The target is a bacterial Activator of Hsp90 ATPase homolog 1-like protein, or possibly one domain of it, and the binder is an 87-residue minibinder.

Target sequence: MFHDFELKGVSKDGEALTLEFVIPWGQVWNPVVLEYQIIVELSGCRDLLCEFFVFKDYEANKSKPLALQETEKRITNDPQTLAKLGLEVQSYTYTTPDIYVLHCNSSKEIAGGELTFTVTDYQIFNDNGEPLTLGKLKQWASQWWDSIQEMWDEQKK

Starting design: QIFDFDYFPDKDELADYFIEAIKLVFEELGEDNEEQLKEVISRFREVVENPDKKLIDELFDLLDNSALKKNEFVVFNIKRLVKYIAQ

Predicted starting complex, target first:
Amino acid sequence: MFHDFELKGVSKDGEALTLEFVIPWGQVWNPVVLEYQIIVELSGCRDLLCEFFVFKDYEANKSKPLALQETEKRITNDPQTLAKLGLEVQSYTYTTPDIYVLHCNSSKEIAGGELTFTVTDYQIFNDNGEPLTLGKLKQWASQWWDSIQEMWDEQKK
Amino acid sequence: QIFDFDYFPDKDELADYFIEAIKLVFEELGEDNEEQLKEVISRFREVVENPDKKLIDELFDLLDNSALKKNEFVVFNIKRLVKYIAQ
């Protein structure tokens, strides 16, 4: 459901964590804007960690099968570093009462990874500061995929 | 890419993609143990069809004790997929 959320900003102040995402399908919501930004404010964030992989010698090896490329595992909890990894959320899991794991892809030499944090509550906002619900986001994601399917069906004619 | 779940809308196609990745890793390691490869594939398919905790634990133990463990990236992504399916 959080498919294609690109993490662009991270800030942390004590147990308050703010994640800034850009979504490519925000055009369903606002056709004037090519990219749509959402803000997720998290509270009770005591543990923040990203485990990710970096391709070794990416440019020299990018034509090899992905499974055969050499990688190096790296770990960070630094907000500024996280914001630069180009993480794109593919899915999330929720384990035990407070632990979330965002499963992320990335691009070029960053192979992606997992962003883990604890949280007791969250709130989602659009770029105008207006609150959003998960139900609204699910509706947008569904409308986006329906649009893609209609486009493919049109091309077959 | 083997960790891009959105690229494969059908979980069986996604599982087949991961199975091909497993085969490639075993071929690259050289002295391929056909029995170990078959066991990893069989256990992986079983978990995809029935993500039961006991089966998942057994698969993860197998992955961590197989020749695949040398490829942390592939093992990481197999475990990530299984966790996603099992939620």
């Amino acid at each position: 459901m959080f498919h294609d959320f690109e993490l662009k900003g991270v800030s942390k102040d004590g147990e308050a964590l703010t994640l800034e995402f850009v979504i490519p399908w925000g055009q369903v919501w606002n056709p004037v804007v090519l990219e749509y930004q959402i803000i997720v404010e998290l509270s009770g964030c005591r543990d923040l960690l990203c485990e990710f992989f970096v391709f070794k010698d990416y440019e020299a090896n990018k034509s090899k099968p992905l499974a055969l490329q050499e990688t190096e595992k790296r770990i960070t909890n630094d907000p500024q570093t996280l914001a630069k990894l180009g993480l794109e959320v593919q899915s999330y899991t929720y384990t035990t009462p407070d632990i979330y794991v965002l499963h992320c892809n990335s691009s070029k030499e960053i192979a992606g990874g997992e962003l883990t944090f604890t949280v007791t509550d969250y709130q989602i906002f659009n770029d105008n500061g207006e609150p959003l619900t998960l139900g609204k986001l699910k509706q947008w994601a569904s409308q986006w995929w329906d649009s893609i399917q209609e486009m493919w069906d049109e091309q077959k004619k | 890419q083997i960790f891009d779940f959105d690229y494969f809308p059908d979980k069986d196609e996604l599982a087949d993609y991961f199975i091909e990745a497993i085969k490639l890793v075993f071929e690259e390691l050289g002295e391929d143990n056909e029995e170990q490869l078959k066991e990893v594939i069989s256990r992986f398919r079983e978990v995809v069809e029935n993500p039961d905790k006991k089966l998942i634990d057994e698969l993860f133990d197998l992955l961590d004790n197989s020749a695949l463990k040398k490829n942390e990236f592939v093992v990481f992504n197999i475990k990530r997929l299984v966790k996603y399916i099992a939620q």

The site spans a strand surface, including target Phe53, Phe55, His103 and Ala111 to Glu114, and a short helix carrying Leu66, Ala67 and Leu68. The binder meets it with helix 1, helix 4 and its N-terminal loop. Every structure and outcome here is computed, and no binding has been measured. Changes always refer to binder residues.

## Design 1

Phe73 to Leu, Asn77 to Gln and Lys83 to Arg, all in helix 4, are predicted to improve binding greatly over the start. Leu73 keeps target Phe53 and Leu66 but covers less than the ring did. The longer Gln77 reaches target Leu66 and hydrogen-bonds to the Ala111 backbone, where Asn made no lasting contact. Arg83 settles against target His103, and binder Tyr17 gains a hydrogen bond to the target's Leu66 backbone. Added reach may explain the gain, though no change is isolated. This becomes the running best.

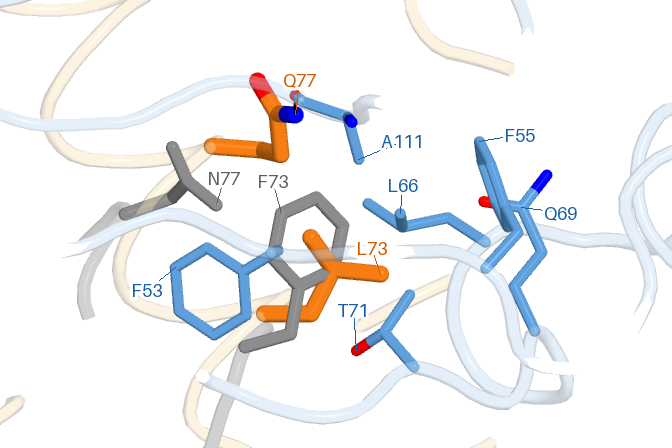
Phe73 to Leu and Asn77 to Gln near target Phe53, Leu66 and Ala111, with old side chains gray, new ones orange and target residues blue. Each close-up shows one of several predicted models, with close polar atoms joined by dashes; the text counts only contacts that most of the models share.

## Design 2

With Tyr7 to Gln, Leu73 to Trp and Phe76 to Leu, the modelled interaction gets much weaker, and the binder has no reliable placement. Trp may crowd the space beside target Phe53 and Leu66, while Leu76 gives up a ring that lay over target Phe53 and Gly112 to Glu114. Tyr7 only grazed the target.

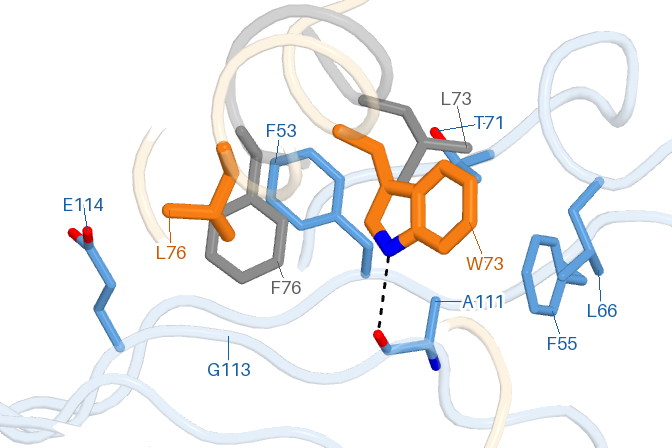
Leu73 to Trp and Phe76 to Leu near target Phe53, Leu66 and Gly113.

## Design 3

Ile2 to Val, Phe3 to Tyr and Ala21 to Ile are expected to reduce affinity sharply. Val2 rests on target Leu66, and Tyr3 remains peripheral. In helix 1, Ile21 loses alanine's contact with target Leu66, as do its neighbours Tyr17 and Phe18. A branched side chain may keep this helix from seating.

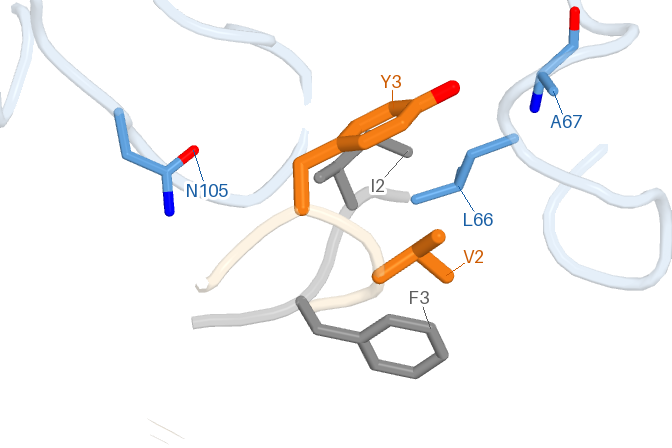
Phe3 to Tyr and Ile2 to Val near target Leu66, Ala67 and Asn105.

## Design 4

Gln1 to Ala, Asp4 to Lys, Arg80 to Ile and Arg83 to Phe have a strongly negative predicted effect. Ala1 loses target Phe55. Lys4 removes a like-charge pairing with target Asp4 and Glu88 but forms no salt bridge. Ile80 and Phe83 both lie against target His103, yet binder Tyr17 and Phe18 let go of target Leu66.

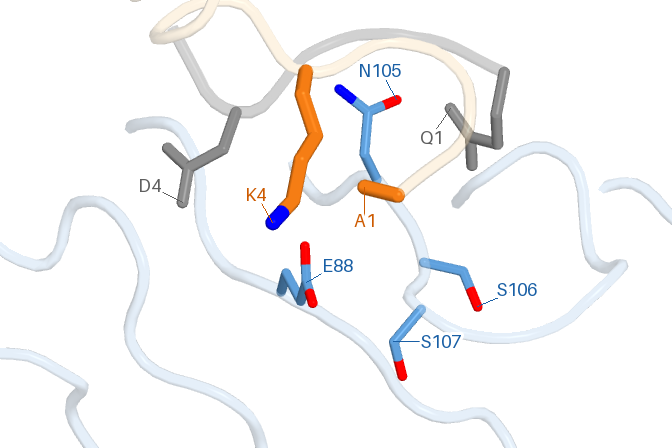
Gln1 to Ala and Asp4 to Lys near target Glu88 and Asn105 to Ser107, with the old binder laid onto the new pose.

## Design 5

Phe3 to Tyr, Phe76 to Leu and Arg83 to Asn are expected to hurt badly, leaving the binding mode uncertain. Leu76 may cover the flat patch at target Gly112 and Gly113 less well than a ring, and Asn83 may be too short to reach target His103.

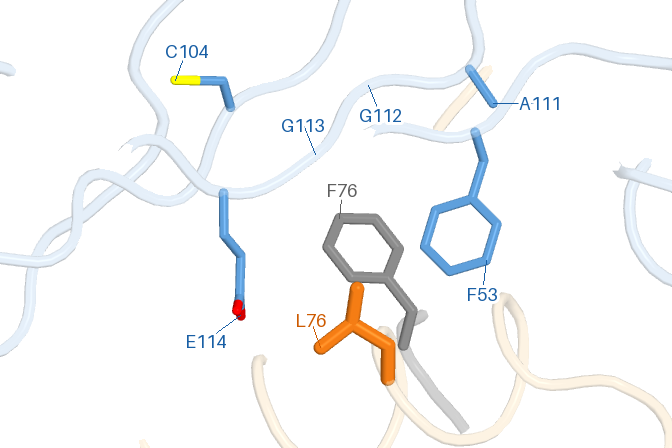
Phe76 to Leu near target Phe53 and Ala111 to Glu114.

## Design 6

Gln1 to Asn, Tyr17 to Glu, Val25 to Thr and Leu73 to Glu are predicted to impair binding severely, and no dependable complex emerges. Glu73 would put a charge against hydrophobic target Phe53 and Leu66. Glu17 cannot donate tyrosine's backbone hydrogen bond, and Thr25 adds polarity where valine met target Ala67.

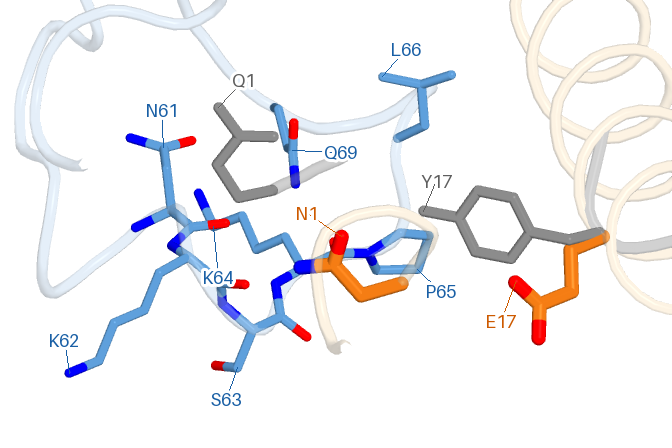
Gln1 to Asn and Tyr17 to Glu near target Lys62 to Leu66, with the variant laid onto the earlier pose.

## Design 7

After Asp6 to Met, Asn71 to Tyr and Arg83 to Gln, the modelled interaction is far weaker, with no trustworthy placement. Met6 removes a charge near target Asp4 and Glu88, but the other changes put contacts at risk: Asn71 hydrogen-bonded to the target's Ala67 backbone, and Arg83 lay against target His103.

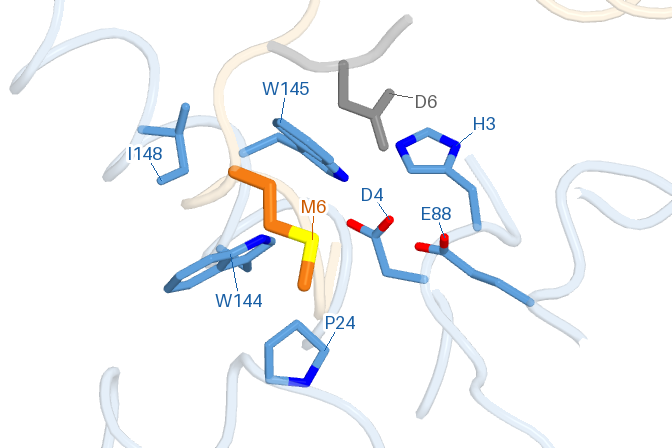
Asp6 to Met near target His3, Asp4, Glu88 and Trp145, with the variant laid onto the earlier pose.

## Design 8

Glu72 to Arg, Val74 to Thr and Gln77 to Tyr are expected to reduce affinity greatly. The model cannot place the binder with confidence. Arg72 would turn a salt bridge with target Lys73 into repulsion, Thr74 brings a hydroxyl to target Leu66 and Ala67, and Tyr77 may not fit where glutamine reached the target's Ala111 backbone.

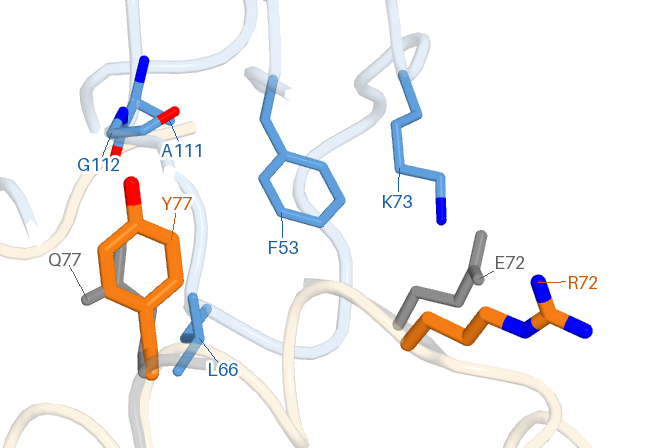
Glu72 to Arg and Gln77 to Tyr near target Phe53, Lys73 and Ala111, with the variant laid onto the earlier pose.

## Design 9

For Phe3 to Thr, Asp6 to Asn and Glu72 to Met, the predicted effect is strongly negative. Thr3 gains hydrogen bonds to target Asn105, and Asn6 sheds an unfavorable charge. However, Met72 touches target Lys73 without the salt bridge, and binder Tyr17 and Phe18 lose target Leu66. These losses apparently outweigh the gains.

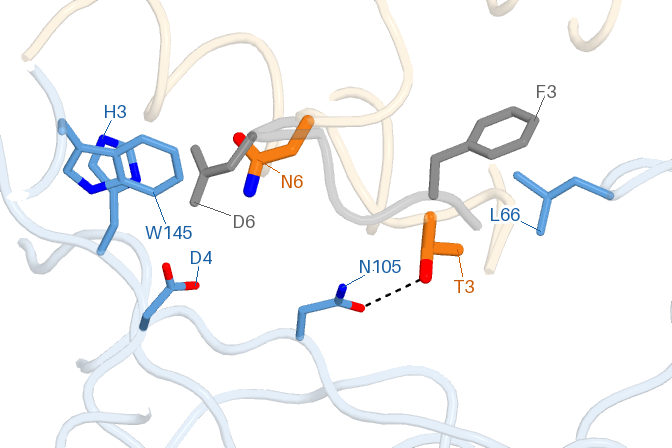
Asp6 to Asn and Phe3 to Thr near target His3, Asn105 and Trp145.

## Design 10

Glu28 to Arg, Glu72 to Arg and Gln87 to Met are expected to hurt considerably, and the docking becomes unreliable. Arg72 would again face the positive target Lys73. Met87 cannot make glutamine's side-chain hydrogen bonds, so the link to the target's Gln90 backbone may go, and Arg28 alters the contact with target Leu68.

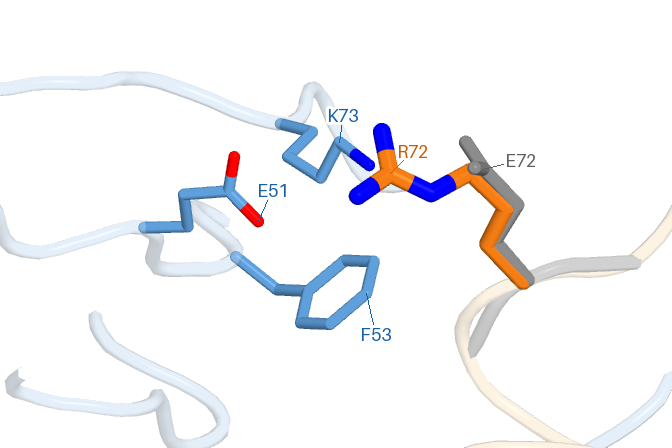
Glu72 to Arg near target Glu51, Phe53 and Lys73, with the variant laid onto the earlier pose.

## Design 11

Ile2 to Ala, Tyr17 to Asn and Phe76 to Trp make the modelled interaction much weaker. Trp76 covers the same patch as Phe and adds a hydrogen bond to target Glu114. Ala2 and Asn17 make no lasting contact, so losing tyrosine's hold on target Leu66 is a plausible cause.

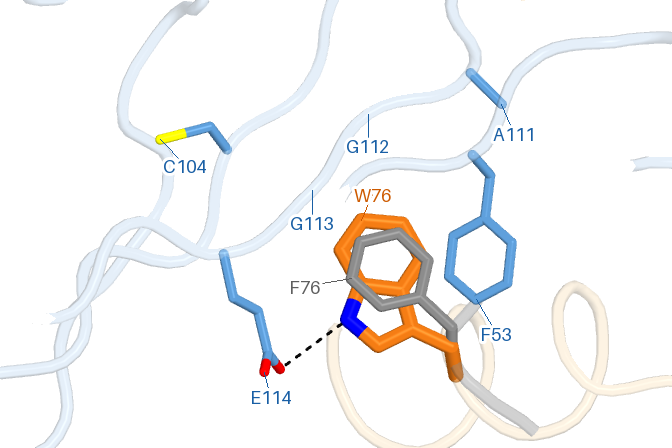
Phe76 to Trp near target Phe53, Gly113 and Glu114.

## Design 12

Ile2 to Arg, Asp6 to Gly, Phe76 to Trp and Arg83 to Leu are predicted to impair binding, plainly though less drastically. Arg2 hydrogen-bonds to the target backbone around Ser106 and Lys108, Trp76 again bonds to target Glu114, and Leu83 lies on target Thr93 and His103. Gly6 retains only glancing contacts, and binder Tyr17 and Phe18 lose target Leu66, which the new bonds seem unable to offset.

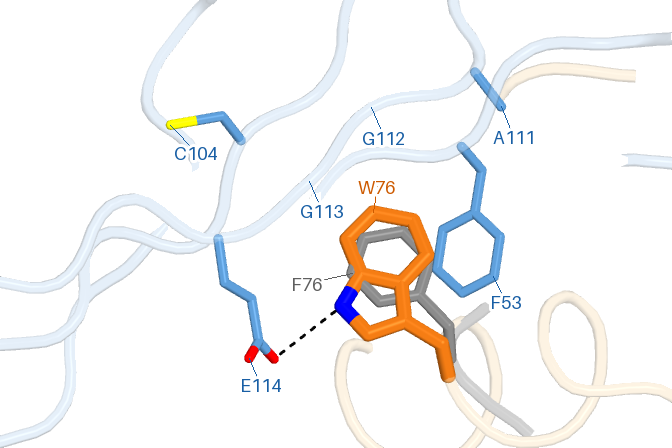
Phe76 to Trp beside target Phe53 and Ala111 to Glu114.

## Design 13

Asp6 to Asn, Phe76 to Tyr and Gln77 to Arg are expected to reduce affinity steeply, with no credible pose to inspect. Tyr76 adds a hydroxyl over the target's glycine patch, and Arg77 brings bulk and charge between target Leu66 and Ala111. Either could disturb helix 4.

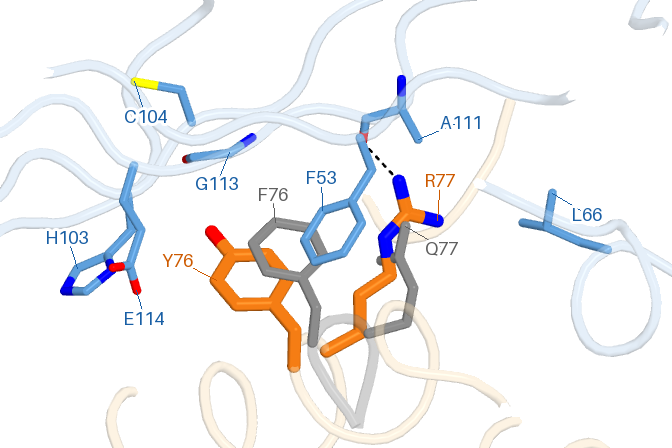
Phe76 to Tyr and Gln77 to Arg near target Phe53, Leu66 and Ala111, with Gly113 and Glu114 also drawn.

## Design 14

With Asp4 to Leu, Asp6 to Tyr and Ala21 to Val, the predicted effect is heavily negative and the binder's position is unresolved. Removing both acids near target Asp4 and Glu88 is evidently not enough. Val21, like Ile earlier, puts a branched side chain against target Leu66, which may be the problem.

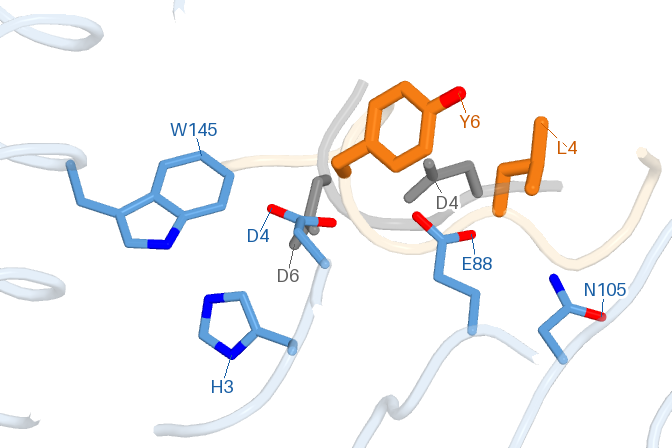
Asp6 to Tyr and Asp4 to Leu near target Asp4, Glu88 and Trp145, with the variant laid onto the earlier pose.

## Design 15

Asp6 to Lys, Phe18 to Met, Ala21 to Gln and Arg80 to Asn are expected to enhance affinity clearly. Lys6 replaces repulsion with a salt bridge to target Glu88. Gln21 lies along target Leu66 and Ala67 and hydrogen-bonds to their backbone, while binder Ile2 gains target Phe55, Tyr58 and Lys62. Met18 and Asn80 only brush the target, so the new polar pairings are the likelier, though unisolated, contributors. All four changes carry forward in the new running best.

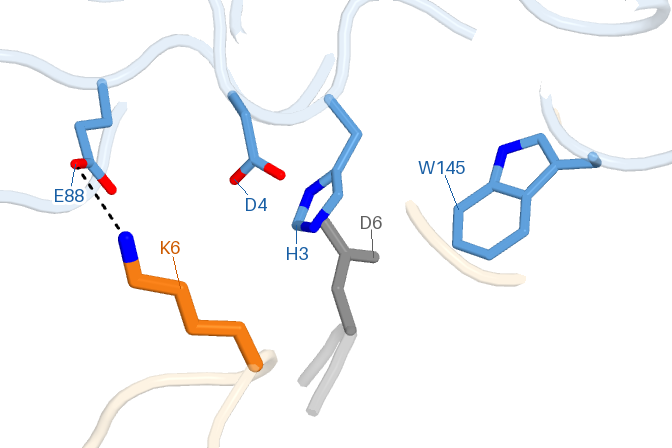
Asp6 to Lys near target His3, Asp4, Glu88 and Trp145.

## Design 16

Gln1 to Thr, Ile2 to Ala, Leu24 to Phe and Asn71 to Asp are predicted to impair binding greatly. Thr1 keeps target Ser107, and Phe24 trades target Ala67 for Leu68. Ala2 abandons isoleucine's broad contact around target Phe55, Tyr58 and Leu66. Asp71 loses the hydrogen bond to the target's Ala67 backbone, probably because a carboxylate cannot donate one, and binder Tyr17 loses its bond too.

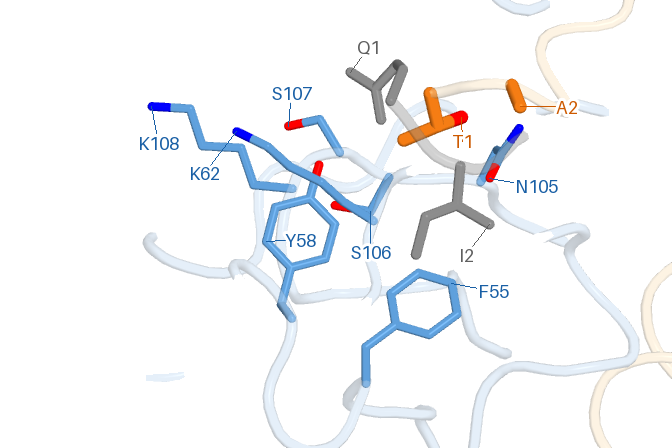
Gln1 to Thr and Ile2 to Ala near target Phe55, Tyr58, Lys62 and Ser107.

## Design 17

Gln21 to Asn, Leu73 to Phe, Gln77 to Asn and Asn80 to Arg leave predicted binding about the same. Asn21 preserves the backbone hydrogen bonds, and Phe73 touches the same target residues as Leu. Asn77 loses its bonds to target Asn105 and Ala111, while Arg80 gains one to target Gln90. Leu73 and Gln77 thus appear dispensable in this setting. The running best is retained.

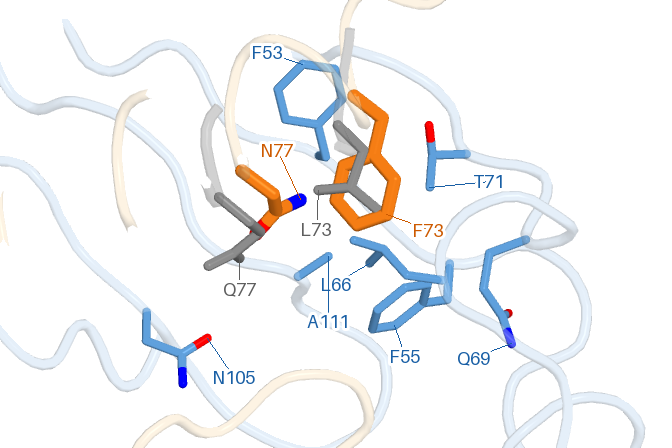
Leu73 to Phe and Gln77 to Asn near target Phe53, Leu66, Asn105 and Ala111.

## What the predictions favor

Design 15, which also carries the changes from design 1, is the best overall. Its interface is confidently modelled, and it is predicted to bind far better than the start.

Final design: QIFDFKYFPDKDELADYMIEQIKLVFEELGEDNEEQLKEVISRFREVVENPDKKLIDELFDLLDNSALKKNELVVFQIKNLVRYIAQ

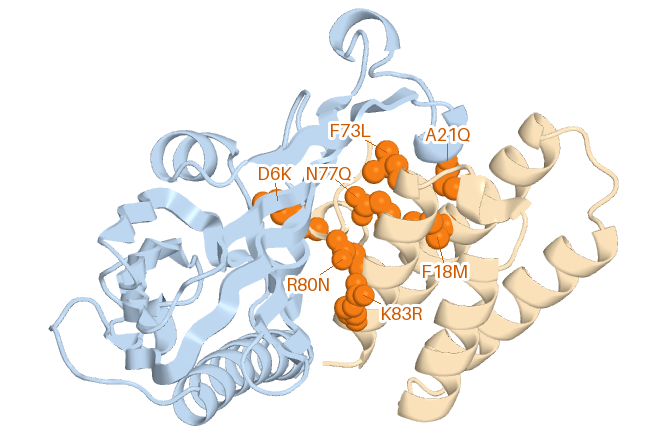
The final complex, with the target pale blue, the binder pale orange and side chains that differ from the start as orange spheres.

Because changes always came in groups, the preferences at single positions are inferences. The predictions favor a hydrophobic centre, with binder Leu or Phe at 73 against target Phe53 and Leu66, Phe76 over the target's glycine patch, and Ile2 reaching target Phe55 and Tyr58. They also favor hydrogen-bond donors for the target backbone at Leu66 and Ala67, above all binder Tyr17 and Gln or Asn at 21. Binder Asn71 and Gln77 add further backbone bonds, though a comparable design does without them. At the rim, binder Lys6 suits target Glu88, Glu72 suits target Lys73, and Arg83 suits target His103.

The predictions argue against Ile or Val at binder position 21, Trp or Glu at 73, Leu at 76 and Arg at 72. Above all, they disfavor loosening helix 1 from target Leu66, since new contacts elsewhere never made up for that loss.